Designing a nanobody against an Hpt domain-containing protein

A binder at this site must cover a largely helical surface on which small hydrophobic side chains alternate with polar and charged ones. The chemical problem is to bury the former while replacing the hydrogen bonds that the latter make with water. The target is an Hpt domain-containing protein from Roseobacteraceae.

Target sequence: MSDDASQISFLDPHVTDRYRHLAGFLSIEAAALHELLVACECYEAGQAVVRLIERVTCDIRDLPAMRADLDLVLRNLAEVGAGALDRAWTNGSAPADLDAAVRFYGARLGDLSARL

Starting nanobody sequence: QVQLVESGGGLVQAGDSLRLSCAASGRTSSLAGMAWFRQAPGKEREFVAAIGGFLGFTYYADSVRGRFTISKDNAKNTVNLRMNSLKSEDTAIYYCAASTNPEYLFRKHNWDYDYWGQGTQVTVSS

Structure prediction before any mutation:
């Protein structure tokens, strides 16, 4: 009864610190991350990014929902990095550093979302 | 507010190349991406190419892929369309368009774009 998971989680200074860094990262990178996911036809993951930035902007502290959205984004980034993207570029050209961008967002989001 | 001004249109012969430019001014830091559309007489406005504002992904209509190249010049805040191997069916008014919402970027419908230029005429003769 006294161990409400969401309230206790945000009393933990490590969880609060990681949430703050995640919010800062999303405030800077969400638009680029959304562009990447839309370009890769990962539309559901793109909507997850929109929900994530909306929650941090409005300080909506629903950690289970945020974890689900982060997992969806991370799974899609892993699939793009595994070569699924080659088909998606028949109509245009990827940026020169597509693989680097996928690795950057996958690594940074994975680190920021760990133990959240 | 964002204003878009196209330039570089003109009369050329089939097989020629032409380079269009779109200068963006105003509050351009909020743009998610830019696109070119074209409208031939008696036809609906159709998508030509788009470029993302953050990572620079590009997309092309099937009819121009391999012949046209969209690019950005961030120093001049312009988007260019290099058109090679022009054909008579490329004759149209070419419009620059911009969107503030990444979700609509690379969508092919004119109602997905927030800002439009006045257009520049391209005429390709035999």
């Amino acid at each position: 009864m006294s161990d409400d998971a969401s309230q206790i989680s945000f009393l933990d200074p490590h969880v609060t610190d990681r949430y703050r860094h995640l919010a800062g990262f999303l405030s800077i990178e969400a638009a680029a991350l959304h562009e990447l996911l839309v370009a890769c036809e990962c539309y559901e993951a793109g909507q997850a990014v929109v929900r994530l930035i909306e929650r941090v902007t409005c300080d909506i502290r629903d950690l289970p929902a945020m974890r689900a959205d982060l997992d969806l984004v991370l799974r899609n980034l892993a699939e793009v990095g595994a070569g699924a993207l080659d088909r998606a570029w028949t109509n245009g050209s990827a940026p020169a550093d597509l693989d680097a961008a996928v690795r950057f967002y996958g690594a940074r989001l994975g680190d920021l979302s760990a133990r959240l | 507010q964002v204003q878009l001004v196209e330039s570089g249109g003109g009369l050329v012969q089939a097989g020629d190349s032409l380079r269009l430019s779109c200068a963006a001014s105003g509050r351009t830091s909020s743009l998610a991406g830019m696109a070119w559309f074209r409208q031939a007489p008696g036809k609906e406005r159709e998508f030509v190419a788009a470029i993302g504002g953050f990572l620079g992904f590009t997309y092309y209509a099937d009819s121009v892929r391999g012949r046209f190249t969209i690019s950005k010049d961030n120093a001049k805040n312009t988007v260019n369309l290099r058109m090679n191997s022009l054909k008579s069916e490329d004759t149209a008014i070419y419009y620059c368009a911009a969107s503030t919402n990444p979700e609509y970027l690379f969508r092919k419908h004119n109602w997905d774009y927030d800002y439009w230029g006045q257009g520049t005429q391209v005429t390709v003769s035999s």

All structures and effects here are computed from predictions, and none is measured. Numbering runs sequentially along each chain and follows no antibody scheme. Each variant is built on and compared with the reference, the best design up to that point. Substitutions are always in the binder.

Variant 1. F54N and L55K alter CDR2, where F54 rests on target A31 and A32, L55 lies against target A32, E35 and L36, and both backbones hydrogen-bond to E35. Introduced into the binder, the pair gives a predicted affinity that is severely compromised. No reliable complex emerges. Polar side chains probably suit this hydrophobic patch poorly, although the two effects cannot be separated.

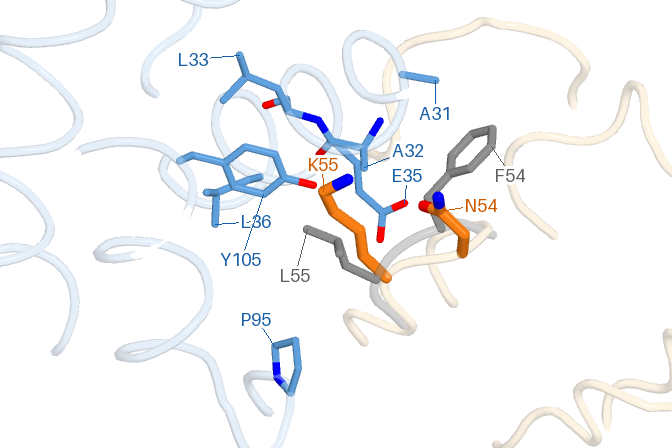
F54N and L55K laid onto the reference pose near target A31, A32, E35 and L36, with old side chains gray, new ones orange and target residues blue. Dashes in these pictures mark polar contacts in a single prediction; the description keeps to bonds found in a majority of the models.

Variant 2. L55Y enlarges the leucine beside target A32, E35 and L36, while G56A adds a methyl group to a glycine whose backbone bonds to E35. With both installed, the binder is expected to prove far inferior. Its placement is again uncertain. The ring may be too bulky, or the loop may need a conformation that favors glycine.

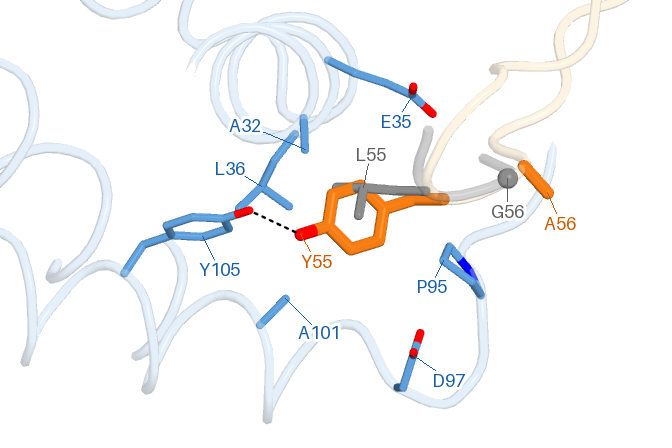
L55Y and G56A near target A32, E35 and L36.

Variant 3. F54P replaces the ring that covers target A31 and A32, at a position whose backbone bonds to E35. Applied to this binder, it yields a looser binder in the prediction, with no dependable pose. Proline lacks an amide hydrogen and covers less surface, so it could sacrifice both interactions.

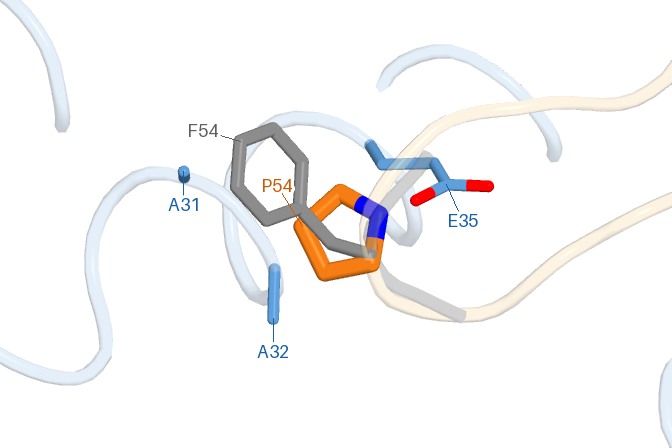
F54P near target A31, A32 and E35.

Variant 4. P102L and L105W alter CDR3, where P102 contacts target H34 and L105 contacts target E35. The variant's predicted engagement with the target intensifies, and it becomes the reference. L102 reaches both A31 and H34, whereas W105 only grazes E35. Binder E103 also gains contact with target V50, and binder F106 with target Y43. Broader nonpolar coverage is a plausible cause, but neither substitution can be credited alone.

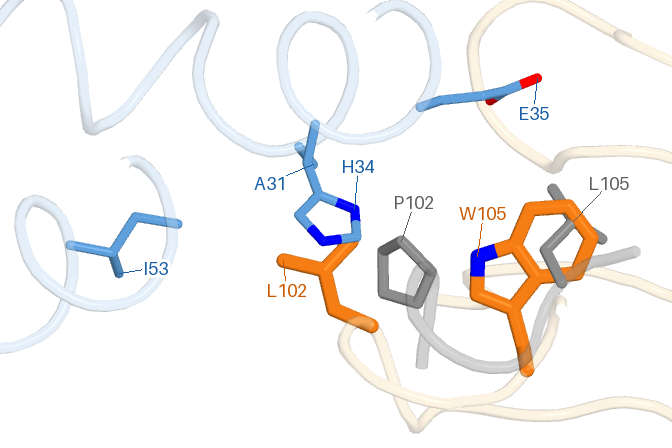
P102L and L105W near target A31, H34 and E35.

Variant 5. N101G changes a CDR3 residue with no persistent target contact, and F106K replaces a ring lying against target V38 and Y43. For this pair, predicted binding deteriorates. G101 stays clear of the target, K106 merely brushes V38, A39, E41 and Y43, and binder E103 leaves V50. Lost aromatic contact or a more flexible loop could be responsible.

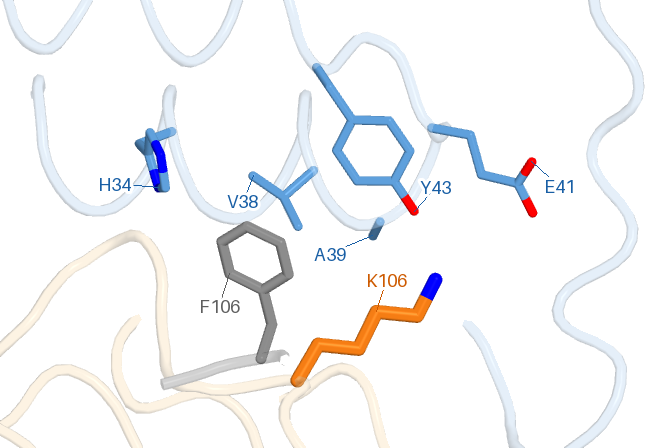
F106K near target V38, A39, E41 and Y43.

Variant 6. F57L shrinks a CDR2 side chain that spans target E35, L36, A39, W89, A94, P95 and L98. The substitution gives a modelled affinity that is compromised. L57 keeps the backbone bond to E35 and contact with E35, L36 and L98, but loses the rest. In this setting, leucine seems to fill the hydrophobic hollow less well.

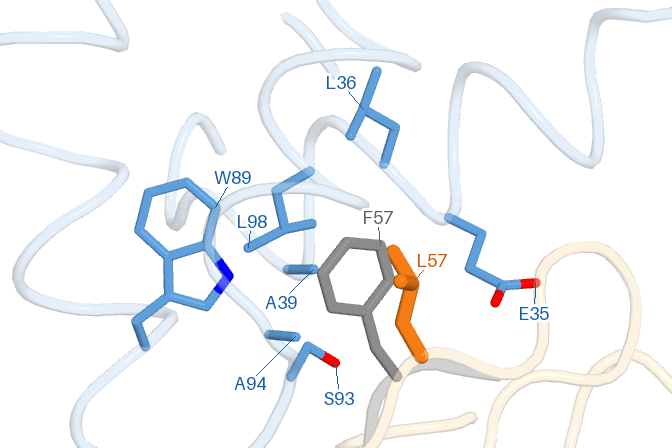
F57L near target L36, A39, W89 and L98.

Variant 7. F57L, at the same hollow, is combined with E103G, which removes a CDR3 side chain touching target V50. With these installed, the binder is predicted to be markedly inferior. L57 contacts E35, L36, A39 and L98, while G103 scarcely meets H34. Since the loss exceeds that of F57L alone, removing the glutamate appears to add a cost here.

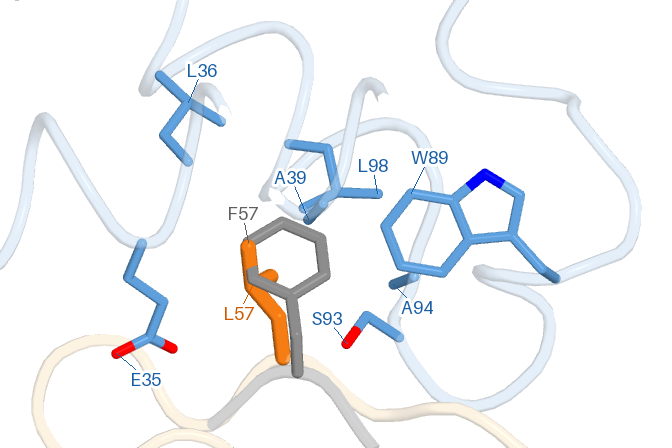
F57L, in the variant that also carries E103G, near target L36, A39, W89 and L98.

Variant 8. F57L, E103G and F106K together replace the side chains at the hollow, at target V50, and at target V38 and Y43. The combination yields a tighter predicted binder and becomes the reference. L57 sits as in variant 7, K106 lies against Y43, and new backbone hydrogen bonds join G103 to target Q47 and L102 to target H34. Only F106K distinguishes this sequence from variant 7, yet it was part of an unfavorable pair in variant 5. Its value evidently depends on context, perhaps because glycine at 103 lets CDR3 settle differently around the lysine.

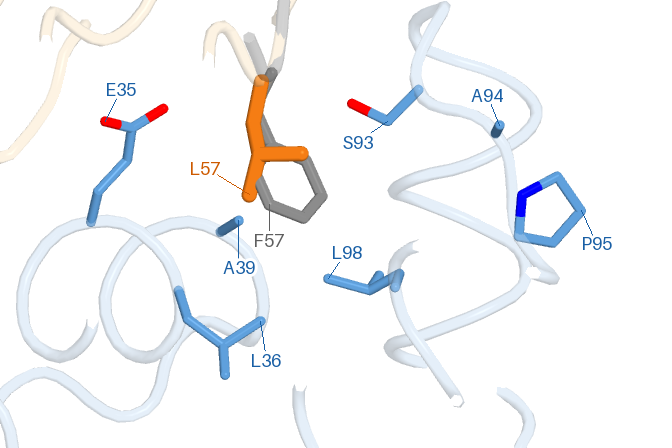
F57L, in the variant that also carries E103G and F106K, near target E35, L36, A39 and L98.

Variant 9. L102A trims the leucine that covers target A31 and H34 and bonds to H34 through its backbone. The variant's computed engagement fades. A102 retains only a glancing contact with H34, suggesting that a methyl group is too short to cover this part of the helix.

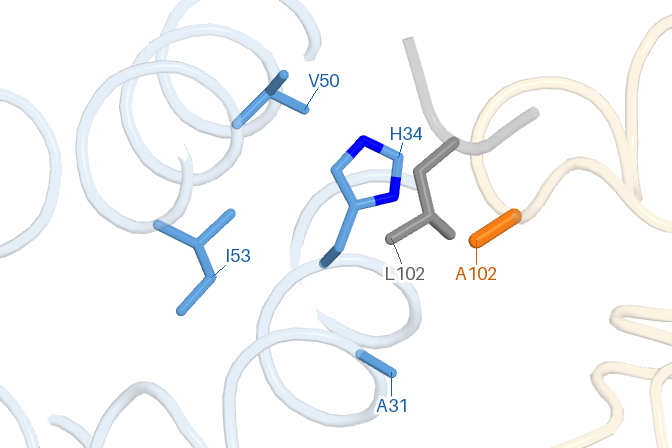
L102A near target A31 and H34.

Variant 10. L102Y places a ring at the same A31 and H34 contact, and R107E reverses the charge of a CDR3 residue touching target V38. Here predicted binding deteriorates sharply. Y102 still meets A31 and H34 but lacks the backbone bond, and E107 makes no lasting contact. Tyrosine may displace the loop, or the new carboxylate may be repelled by acidic target residues such as E41.

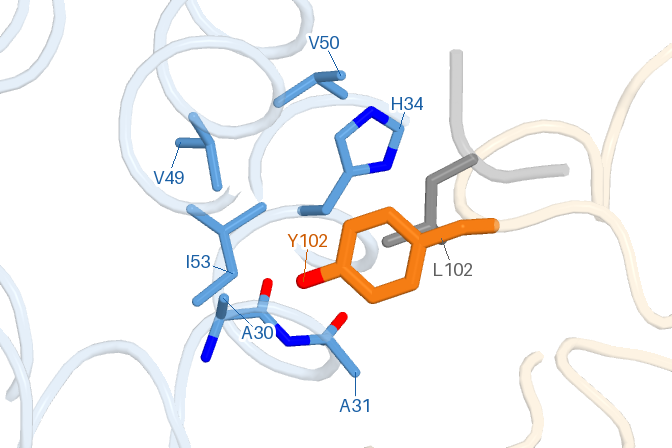
L102Y near target A31, H34 and V50.

Variant 11. G53P changes a CDR2 glycine whose backbone bonds to target E35, and L102E puts a charge in place of the leucine on target A31 and H34. Together they give a predicted affinity that is greatly compromised. The binder shifts position, P53 touches E35 without the hydrogen bond, and E102 only skims H34 and V38. Losing either the amide hydrogen or the hydrophobic cover could account for this.

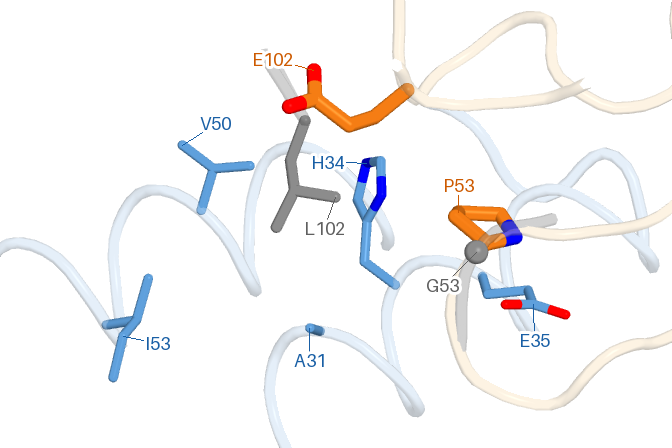
G53P and L102E near target A31, H34 and E35.

Variant 12. G103L adds a branched side chain where the glycine backbone bonds to target Q47. With it installed, the binder is expected to be much inferior. L103 contacts H34 and V50 and its backbone bond moves to H34, while binder K106 leaves Y43. The added contact apparently comes at the expense of a more favorable loop arrangement.

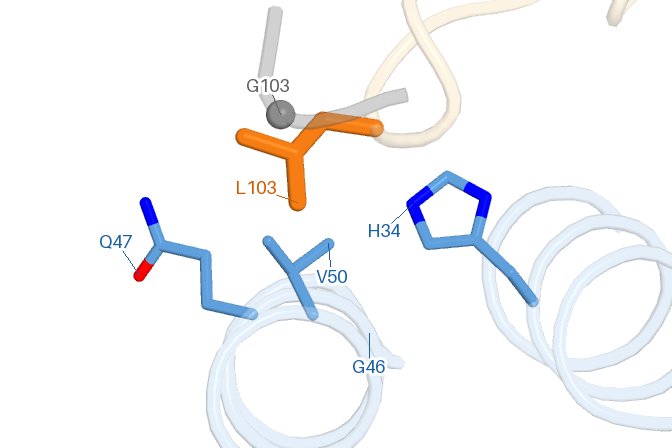
G103L near target H34, Q47 and V50.

Variant 13. G53N and G103M replace the glycines whose backbones bond to target E35 and Q47, respectively. The pair yields a looser binder in the model. N53 preserves its bond, but M103 gives up Q47 to lie against H34, V38 and Y43, and binder K106 moves from Y43 to V38. As in variant 12, bulk at 103 may disturb CDR3, although G53N could also contribute.

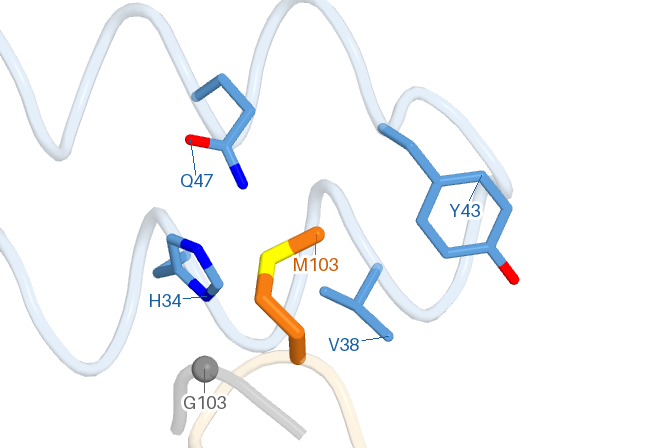
G103M near target H34, V38, Y43 and Q47, with the reference binder laid onto the new pose.

Variant 14. G52A and Y59F alter CDR2 and K106V alters CDR3; the original residues respectively graze target E35, contact target N91 and contact target Y43. Predicted engagement fades steeply, and no trustworthy pose remains. Crowding near E35, loss of the hydroxyl and loss of the positive charge are all possible causes that this variant cannot distinguish.

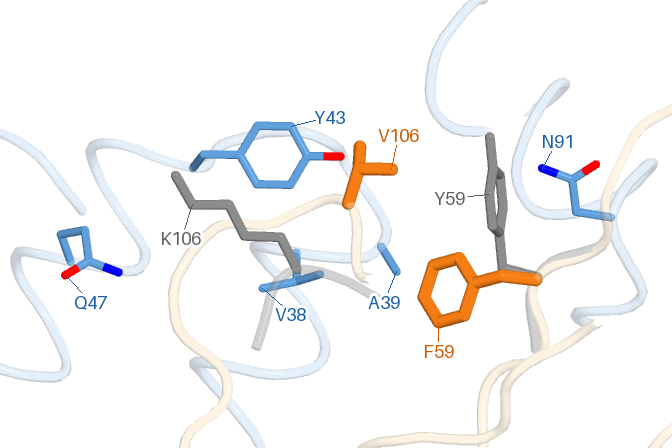
Y59F and K106V laid onto the reference pose near target V38, Y43 and N91.

Variant 15. G53E introduces a carboxylate at the glycine whose backbone bonds to target E35. For this substitution, computed binding deteriorates greatly. The backbone bond survives, so the contacts alone do not explain the loss. Repulsion between the glutamates or strain in the loop is a reasonable inference.

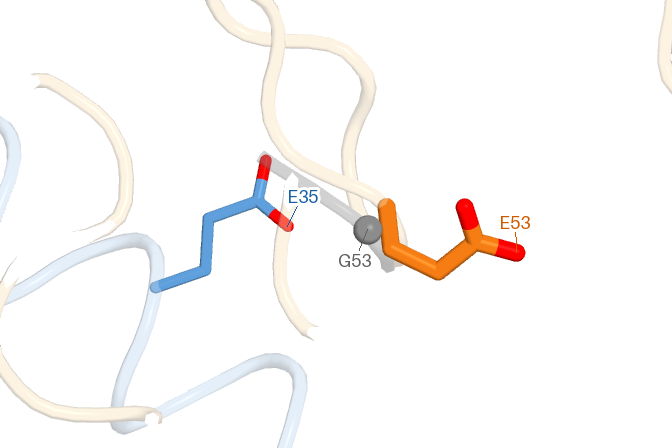
G53E near target E35.

Variant 16. R107S shortens the arginine that touches target V38. It gives a predicted affinity that is improved, and the variant becomes the reference. S107 has no stable target contact, but its neighbors adjust: W105 bonds to the backbone of target E35, and L102 gains contact with E35 while losing its bond to H34. Binder Y60 also forms a backbone-to-backbone bond with target N91. The benefit seems indirect, perhaps from relieved crowding. Because E107 also leaves V38, losing that contact is unlikely to explain the penalty in variant 10.

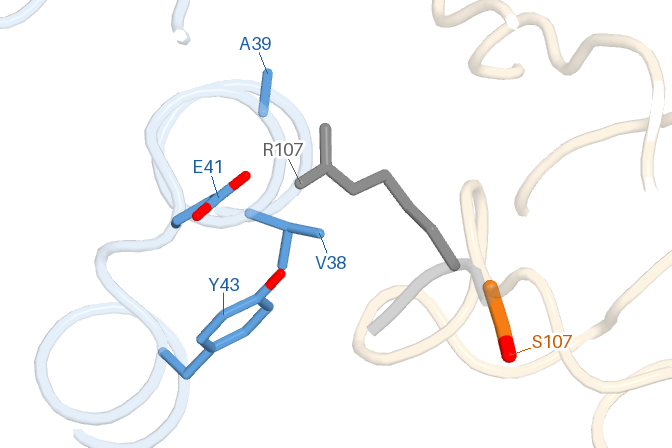
R107S near target V38, A39, E41 and Y43.

Variant 17. L55F puts a ring in place of the leucine against target A32, E35 and L36. With it installed, the binder is predicted to prove far inferior. F55 retains A32 and E35 but loses L36. Farther away, the Y60 bond to target N91 and a salt bridge from binder K106 to target E41 disappear. Together with variant 2, this suggests that a flat ring fits poorly where branched leucine sits.

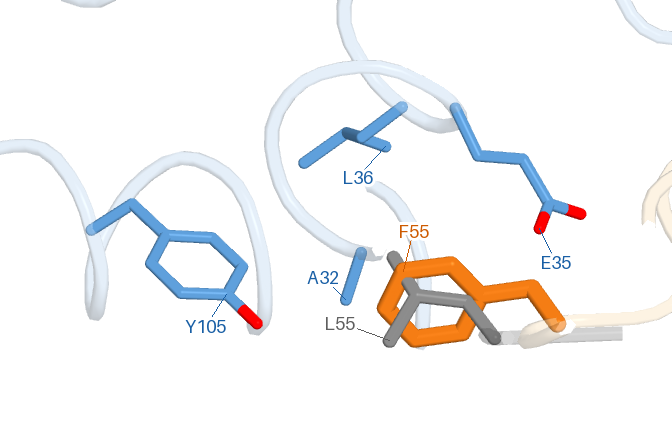
L55F near target A32, E35 and L36.

The best design overall is variant 16, which carries F57L, P102L, E103G, L105W, F106K and R107S. Its interface is modelled with confidence, and its predicted binding is far better than that of the starting nanobody.

Final nanobody sequence: QVQLVESGGGLVQAGDSLRLSCAASGRTSSLAGMAWFRQAPGKEREFVAAIGGFLGLTYYADSVRGRFTISKDNAKNTVNLRMNSLKSEDTAIYYCAASTNLGYWKSKHNWDYDYWGQGTQVTVSS

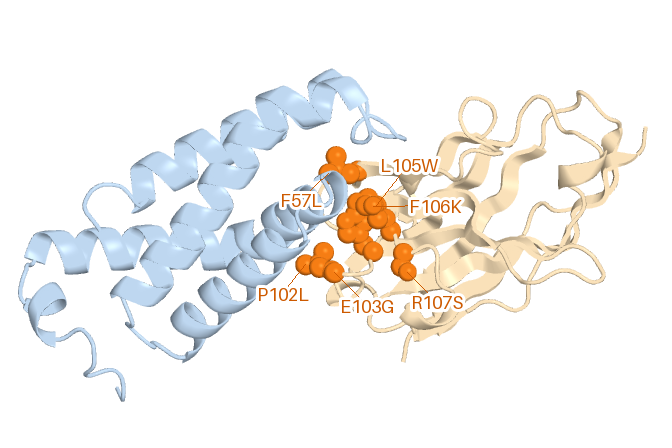
The final complex, with the target pale blue, the binder pale orange and side chains that differ from the start shown as orange spheres.

The predictions favor a binder that surrounds target E35 with backbone hydrogen bonds from CDR2 positions 53 to 57, and covers the adjacent helix with hydrophobic side chains of suitable shape. F54 lies over A31 and A32, and L55 over A32 and L36. Position 57 takes a hydrophobic residue against L36 and A39, with leucine favored only alongside the CDR3 changes. Binder T58, Y60 and R65 hydrogen-bond to the target loop at N91 and S93, and Y59 rests against N91.

In CDR3, the predictions favor leucine at 102 over target A31 and H34, glycine at 103, and a small serine at 107. W105 lies across E35, V38 and A39, though its contribution is never isolated. K106 pairs with E41 and hydrogen-bonds to Y43, and is favored in the company of L57 and G103.

They argue against proline at 54, an acidic residue at 53, an aromatic ring at 55, truncation at 102 and bulk at 103. Polar replacements at 54, 55 and 102 also appear unfavorable, though these occur only in combinations. Finally, they favor judging substitutions together, since a change that is costly in one background can belong to an improvement in another.